# Lecture Notes: Reading a Minibinder Interface on an Acyl Carrier Protein

## The target and the starting design

The target was an acyl carrier protein from Alphaproteobacteria, possibly one domain of a longer chain. Proteins of this family carry acyl chains during fatty acid synthesis. The structures and the verdicts on each variant were all computed, not measured, so whether any of these designs binds is unknown.

Target sequence: MTLDDFLEELLDLLQRDDAILPEMKLEDIEEWDSMARLSFMSFLDADFGVNISNDQLVACETVLDLIAFAKDKLL

The binder was a 92-residue helical minibinder.

Starting design: SEEERFEEIVEEIREIMEELLMLVQSEPVDFEKIERLLEKLERIIDELEELLEEDEGGDEETSREYRRVFRFARRFYRRIKERLRRLREARQ

Computed backbone of the complex, before any changes:
Amino acid sequence: MTLDDFLEELLDLLQRDDAILPEMKLEDIEEWDSMARLSFMSFLDADFGVNISNDQLVACETVLDLIAFAKDKLL
Amino acid sequence: SEEERFEEIVEEIREIMEELLMLVQSEPVDFEKIERLLEKLERIIDELEELLEEDEGGDEETSREYRRVFRFARRFYRRIKERLRRLREARQ
Repeated sequence: MTLDDFLEELLDLLQRDDAILPEMKLEDIEEWDSMARLSFMSFLDADFGVNISNDQLVACETVLDLIAFAKDKLL
Repeated sequence: SEEERFEEIVEEIREIMEELLMLVQSEPVDFEKIERLLEKLERIIDELEELLEEDEGGDEETSREYRRVFRFARRFYRRIKERLRRLREARQ
């Protein structure tokens, strides 16, 4: 899975129309709510075998921070 | 009221999703409890779908919120079902 594939999956997961870029702040993404975080956690577990907590997600500031959880698994 | 019922459904879905994520990551995996929670989630999703089908000319923003929660819950449900299948295969 490439970075572009990851961002497309994230876009679909968020049910968002506008593009998502690594430098974007999560606070500026309206679709990033508590259910989106749960869905993202499930995505990391299922597709990457990465287990993170809600506290780790709440501490994230940018989309780049989300990408970092899967960094070693991206092409 | 319907707004109160919607808020109850959303909170219940969130609670079940949180517990399911914890359970699929646990050791040992409690398959029976995961299955019971998945059945409960399915019933709640069905109730939400019925509310969406009974659109009584309500607020468009509220209907949009219902559909968003419905899609989240359905995607999550499918993902956990597949995760459970994989966990059972690994056990064999």

In the modelled complex, the binder lay on the target with helices 1 and 3, while its helix 2 made no listed contact. From helix 1, binder residues I13, M17, E18 and L21 covered target residues M35, L38, M41 and S42. Binder R14 hydrogen-bonded to target S34, and binder Q25 reached target N51.

Helix 3 of the binder mixed greasy and charged residues. Binder V69, F72 and F76 lay over target M35, A36, S39 and S42. Around them stood a row of arginines facing an acidic surface: R68 paired with target D33, R75 with D12, R79 with E9 and R83 with D45. R68 did the most. Its side chain also hydrogen-bonded to the backbone of target L14 and E31, and its own backbone hydrogen-bonded to Q15. Binder R71 held the side of Q15, and R86 reached the backbone of A46.

Each variant below was compared with the incumbent, the best design at that point. A variant that came out ahead became the new incumbent, and its mutations were carried forward.

## 1. Variant R14E

The mutation R14E, on binder helix 1, outperformed the starting design in silico and became the incumbent. R14 had made a hydrogen bond to target S34. E14 kept a hydrogen bond to S34 and also rested against target M35 and L38. Elsewhere, binder R71 lost its hydrogen bond to Q15, and R79 lost its salt bridge with E9. The added contact with M35 and L38 may have outweighed those losses. It is a useful surprise that an acid was accepted here, given how acidic the target is.

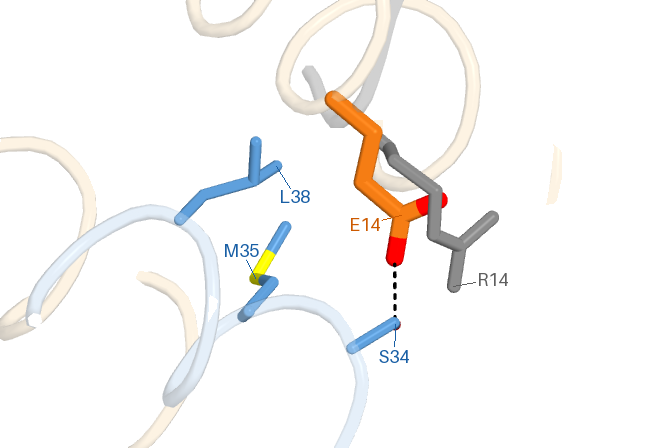
Close-up of R14E with target residues S34, M35 and L38; the old side chain is gray, the new one orange and the target's residues blue. Only one of the repeated predictions is pictured each time, with dashes for its possible hydrogen bonds; the description keeps to bonds found in a majority of the models.

## 2. Variant L21Q

The mutation L21Q, in the middle of the helix 1 contact face, came out behind in the prediction, so the incumbent stayed. L21 had sat against target L38, M41 and S42. Q21 still touched M41 and S42 but no longer L38, and binder E14 let go of L38 as well. Binder R71 regained a hydrogen bond to Q15, which evidently did not compensate. A polar amide was probably a poorer partner than leucine for this largely hydrophobic patch.

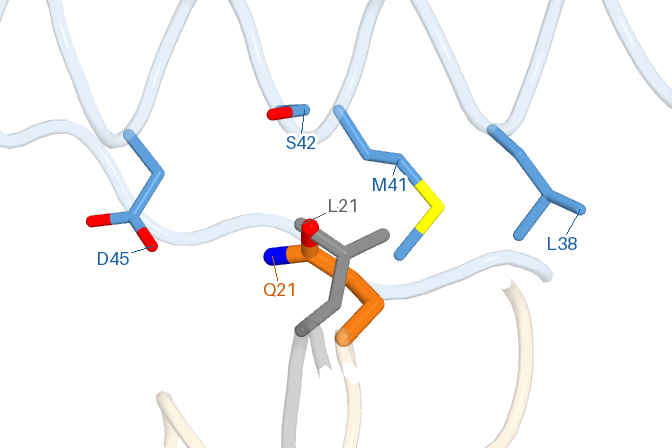
Close-up of L21Q with target residues L38, M41, S42 and D45.

## 3. Variant R71E

The mutation R71E, on helix 3, was predicted to be tolerated: it scored about level with the incumbent, which was kept. R71 had lain against target Q15, while E71 made only glancing contact with it. Binder F72 picked up a contact with target L13. Even a full reversal of charge made little difference, perhaps because R71 had no charged partner in the incumbent's modelled pose.

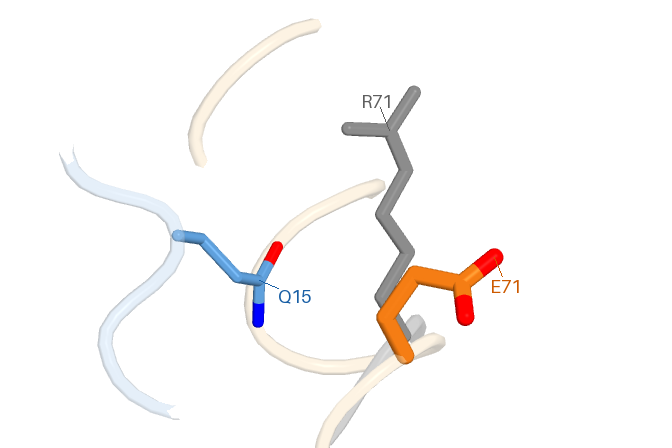
Close-up of R71E with target residue Q15.

## 4. Variant F76I

The mutation F76I, further along helix 3, underperformed in silico, and the incumbent stood. F76 had been set firmly against target S42. I76 brushed L38, S39 and S42 without settling on any of them. Isoleucine is hydrophobic too, so the likelier cause is the loss of phenylalanine's larger, flat ring.

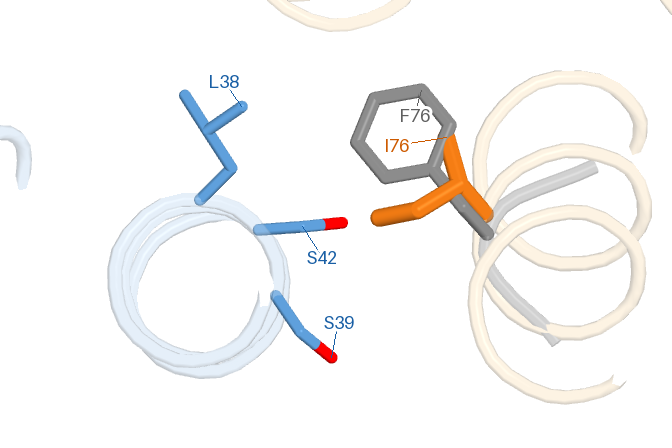
Close-up of F76I with target residues L38, S39 and S42.

## 5. Variant Q25W

With the mutation Q25W, near the end of helix 1, the variant came out ahead in the prediction and became the incumbent. Q25 had made a hydrogen bond and side-on contact with target N51 alone. W25 covered D45, G49, V50 and N51 and hydrogen-bonded to D45. Nearby, binder F72 gained contact with target L13, and binder R83 with D45. A large aromatic side chain that can also hydrogen-bond plausibly suits this mixed stretch better than a small amide.

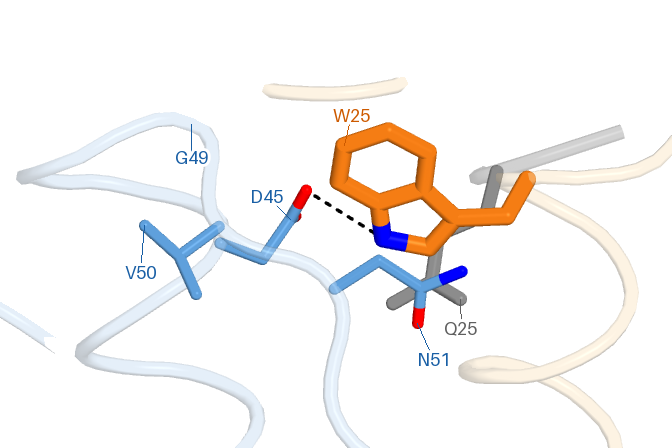
Close-up of Q25W with target residues D45, G49, V50 and N51.

## 6. Variant E14H, R68M, R83Q

This variant combined E14H on helix 1 with R68M and R83Q on helix 3. Together they were predicted to be strongly damaging, and the incumbent was retained. The model could not place the variant reliably, so its new contacts cannot be read. In the incumbent, binder E14 bonded to target S34, R83 paired with D45, and R68 held D33, E31 and Q15. Two positive charges facing an acidic surface were lost at once, which may have contributed, but this variant cannot divide the blame among its three mutations.

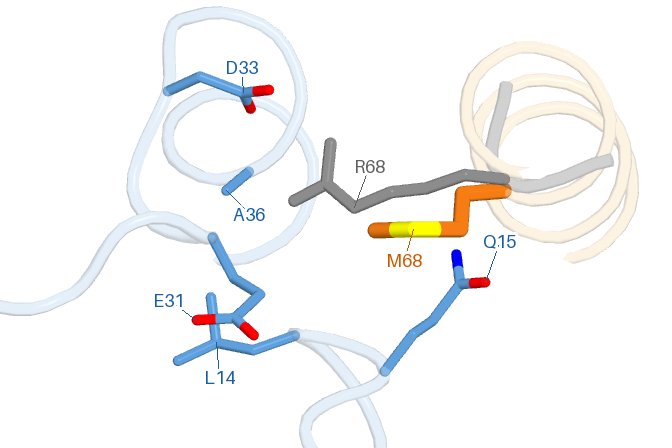
Close-up of R68M, laid onto the earlier design's pose, with target residues L14, Q15, E31, D33 and A36.

## 7. Variant E14F, W25D, R79F

Here E14F and W25D on helix 1 were joined by R79F on helix 3. The set fell far behind the incumbent in the prediction and was dropped. Again the model offered no trustworthy placement. The incumbent's W25 had covered target D45, G49, V50 and N51, its E14 had bonded to S34, and its R79 had lain over S42, F43 and A46. An aspartate at position 25 would put an acid near target D45, a plausible source of trouble, but the three effects were not separated here.

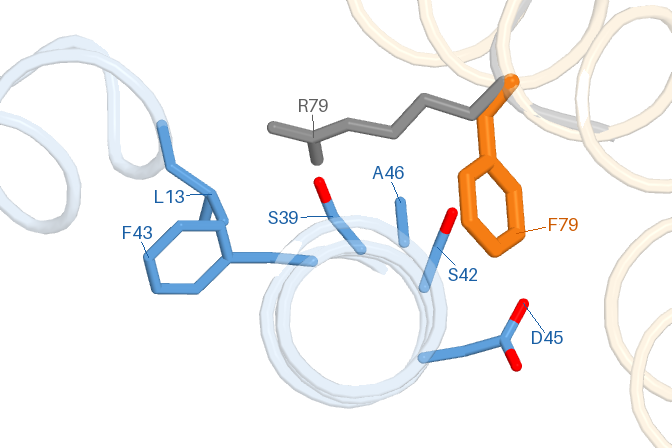
Close-up of R79F, laid onto the earlier design's pose, with target residues L13, S39, S42, F43, D45 and A46.

## 8. Variant R79Y

The mutation R79Y, on helix 3, was predicted to be advantageous and gave a new incumbent. R79 had lain against target S42, F43 and A46. Y79 kept S42 and A46, gave up F43, and added both contact and a hydrogen bond with D45. Some neighboring contacts shifted: binder W25 gained M41 but lost G49, E14 lost L38, and L21 lost S42. Tyrosine probably suited the spot because it offers an aromatic surface together with a polar group for D45.

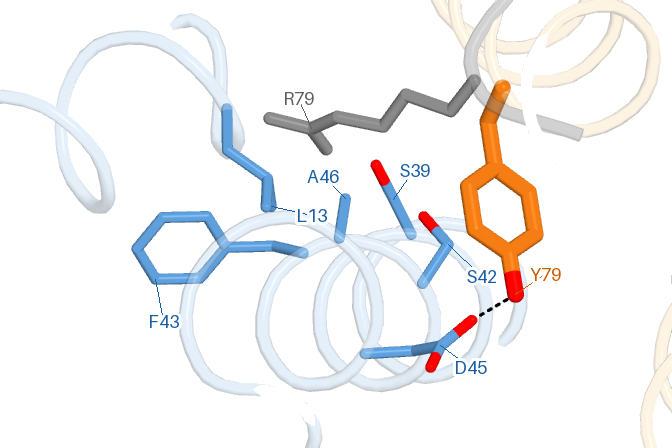
Close-up of R79Y with target residues L13, S39, S42, F43, D45 and A46.

## 9. Variant V69D

The mutation V69D, on helix 3, came out behind in the prediction, leaving the incumbent in place. Both V69 and D69 touched target M35, but D69 also brought a negative charge close to target D33. Binder R68 lost its salt bridge with D33 and its hydrogen bond to the backbone of E31. New contacts from binder M17 to M35 and from F72 to L14 did not make up the difference. Repulsion between like charges is the simplest explanation.

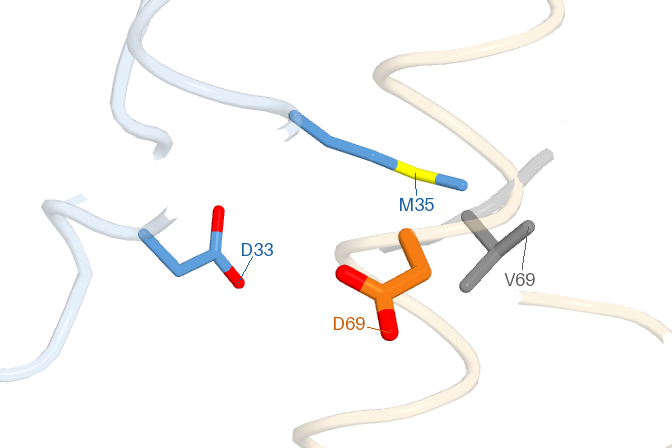
Close-up of V69D with target residues D33 and M35.

## 10. Variant R68A

The single mutation R68A, on helix 3, was predicted to be severely damaging, and the incumbent remained. R68 had paired with target D33, lain along Q15 and E31, and used its side chain to hydrogen-bond to the backbone of L14 and E31. Its own backbone also bonded to Q15. Alanine has neither the charge nor the length to replace those side-chain contacts, and the model no longer placed the complex with confidence. This result makes the loss of R68 a credible contributor to the failure of the earlier variant containing R68M.

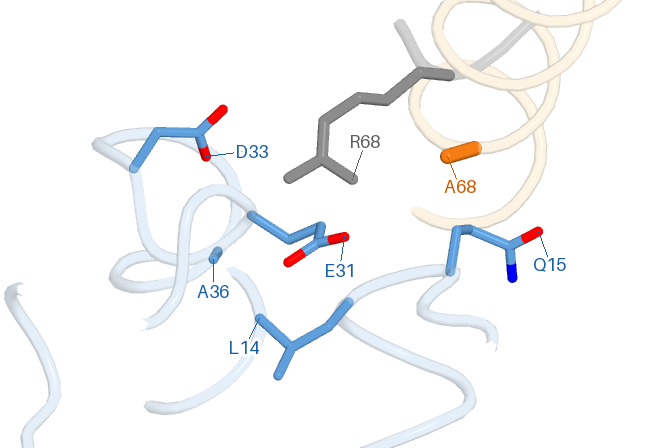
Close-up of R68A with target residues L14, Q15, E31, D33 and A36.

## 11. Variant V69T

The mutation V69T was predicted to be neutral, about equal to the incumbent, which was not replaced. V69 and T69 both rested on target M35. Threonine is close to valine in size and carries no charge, which probably explains why it was accepted where aspartate was not.

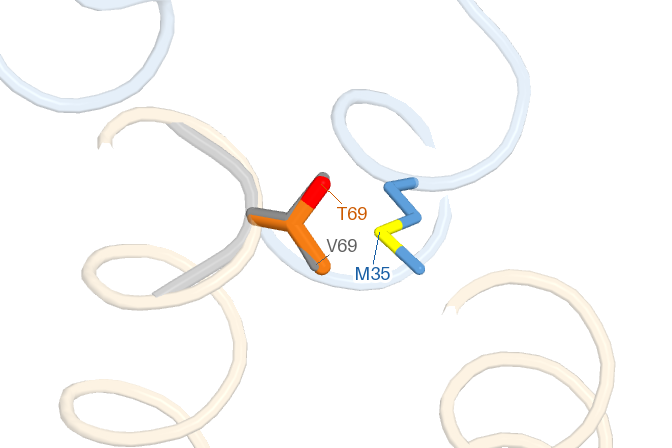
Close-up of V69T with target residue M35.

## 12. Variant R68N, R75L, R86I

Three helix 3 arginines were replaced together in R68N, R75L and R86I. The variant underperformed by a wide margin in silico, and the incumbent was kept. No dependable pose emerged. In the incumbent, R68 held its network around target D33, R75 lay against L13, and R86 only grazed A46. Asparagine is uncharged and shorter than arginine, so losing R68 could account for much of the drop, as R68A suggests. The separate effects of R75L and R86I remain unknown.

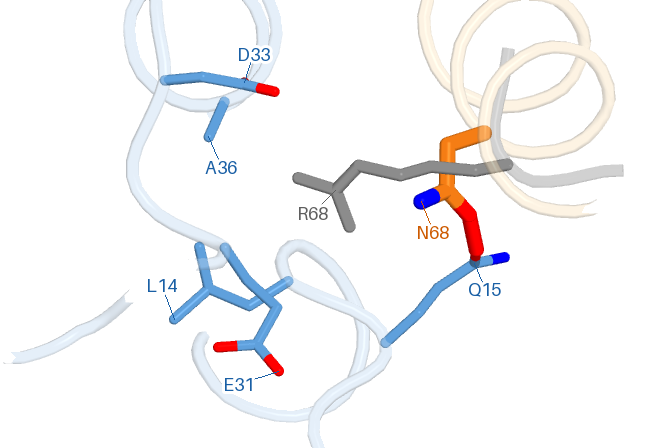
Close-up of R68N with target residues L14, Q15, E31, D33 and A36.

## 13. Variant W25D

The mutation W25D, tested alone, was predicted to be highly damaging, and the incumbent held. W25 had covered target M41, D45 and N51 and hydrogen-bonded to D45. D25 retained only a slight touch on N51, while binder F72 gained L13. The small acid lost the ring's surface and probably disliked the nearby D45. This also means that W25D could by itself explain much of the earlier failure with E14F and R79F.

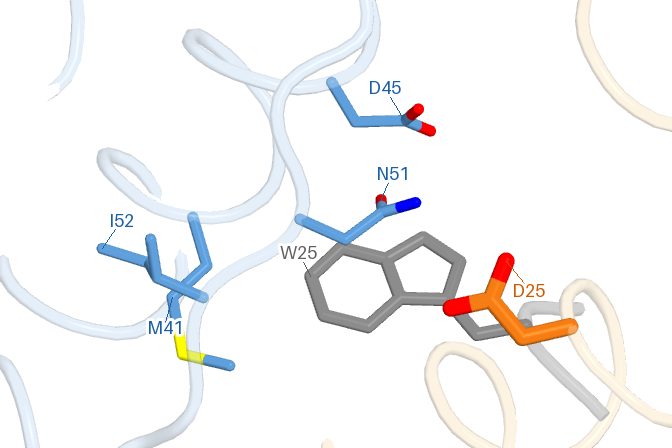
Close-up of W25D with target residues M41, D45, N51 and I52.

## 14. Variant F72L

The mutation F72L, at the center of the helix 3 contact face, fell behind the incumbent in the prediction and was not kept. F72 had spanned target M35, A36 and S39, whereas L72 touched only M35. The smaller, non-aromatic side chain probably covered too little of the surface.

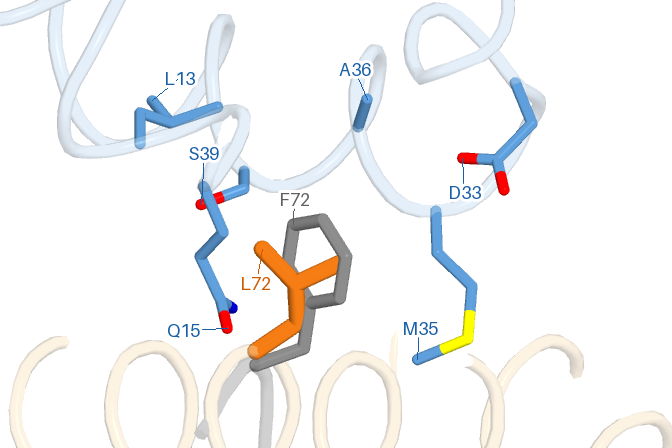
Close-up of F72L with target residues L13, Q15, D33, M35, A36 and S39.

## 15. Variant M17L

The mutation M17L, on helix 1, was predicted to be tolerated, with no clear change from the incumbent, which stayed. M17 had rested on target L38, and L17 met it only lightly. Binder F76 gained contact with L38, which may have balanced the loss. Both side chains are hydrophobic and similar in size.

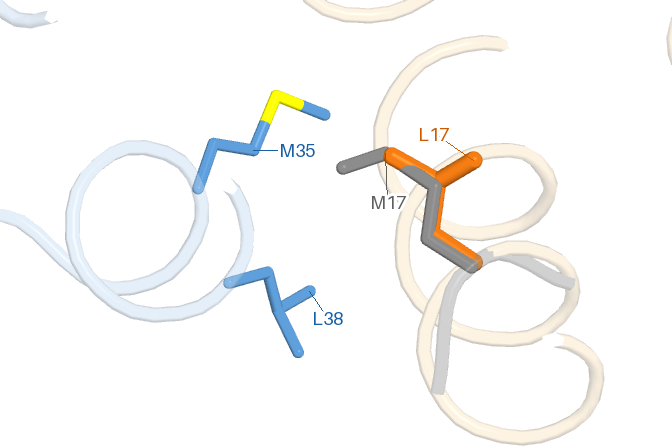
Close-up of M17L with target residues M35 and L38.

## 16. Variant R71Y

The mutation R71Y underperformed in silico, so the incumbent was unchanged. By this stage R71 formed a salt bridge with target D12 as well as lying on Q15. Y71 kept only Q15. Binder F72 gained L13, but the backbone hydrogen bond from R68 to Q15 disappeared. Losing the D12 pairing may have mattered, though R71E had been tolerated in an earlier background, so the contacts do not fully settle the matter.

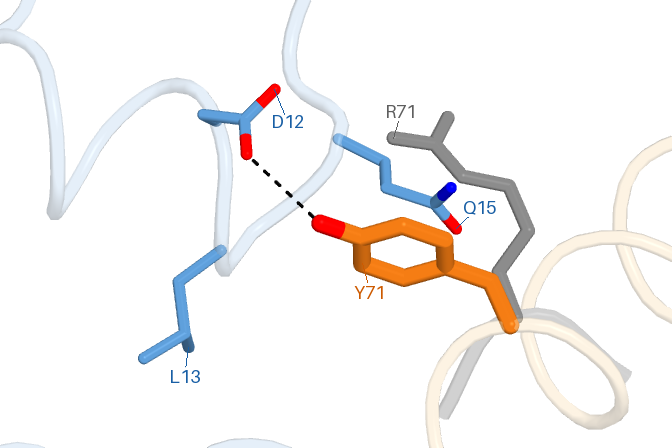
Close-up of R71Y with target residues D12, L13 and Q15.

## 17. Variant M22Q, I44L, F72H

This variant joined M22Q on helix 1, I44L on helix 2 and F72H on helix 3. It outperformed the incumbent in silico and replaced it. Positions 22 and 44 had no steady target contact before or after. F72 had covered target M35, A36 and S39; H72 kept M35 and A36, added L13, and hydrogen-bonded to S39. Histidine's polar ring may suit this mixed site, but the gain belongs to the three mutations together.

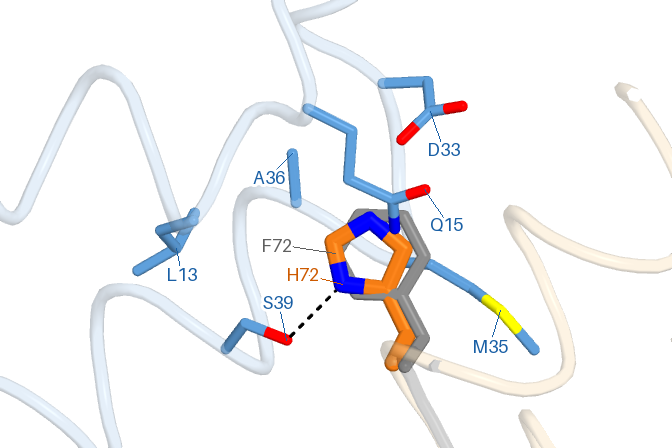
Close-up of F72H with target residues L13, Q15, D33, M35, A36 and S39.

## The best design

The last incumbent was the best design overall. It carried R14E, M22Q, Q25W, I44L, F72H and R79Y, and was predicted to be far better than the starting design, with a confidently modelled interface.

Final design: SEEERFEEIVEEIEEIMEELLQLVWSEPVDFEKIERLLEKLERLIDELEELLEEDEGGDEETSREYRRVFRHARRFYRYIKERLRRLREARQ

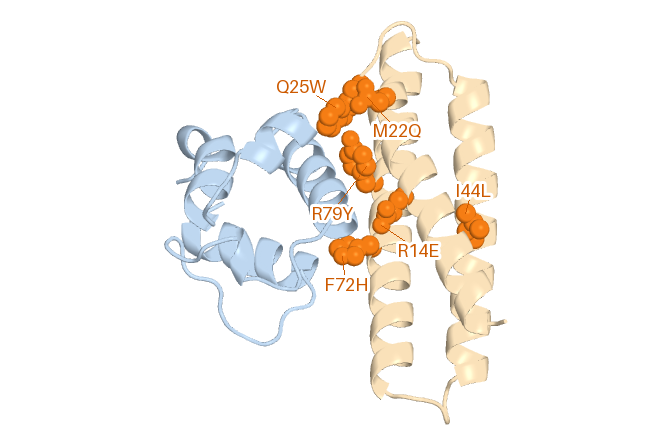
The whole final complex, with the target in pale blue, the binder in pale orange and the side chains that differ from the start as orange spheres.

## What this target wants from a binder

The predictions favored a binder that covers the target's M35 to A46 stretch with hydrophobic and aromatic side chains and anchors the acidic rim with well-placed arginine.

The clearest anchor was binder R68, facing target D33, E31 and Q15. Alanine there was heavily penalized on its own, and the combinations containing methionine or asparagine failed too. Position 25 favored tryptophan over glutamine, and strongly over aspartate. Position 79 favored tyrosine over arginine, with D45 as its polar partner; phenylalanine was tried only alongside the damaging W25D, so it remains unjudged.

Along the middle, position 21 favored leucine over glutamine, and position 76 phenylalanine over isoleucine. Position 17 accepted methionine or leucine. Position 69 accepted valine or threonine but not aspartate. Position 72 favored an aromatic ring over leucine; histidine looked promising, though it arrived with two other mutations.

Charge had to be judged site by site. Acids near target D33 or D45 fared poorly at positions 69 and 25, yet glutamate was preferred to arginine at position 14 and tolerated at position 71, where tyrosine was not. R75, R83 and R86 were replaced only in combinations, so their individual value is open. The predictions therefore advise keeping R68, filling the central groove with side chains of adequate size, pairing aromatic rings with polar reach near D45, and avoiding new acids beside D33 and D45.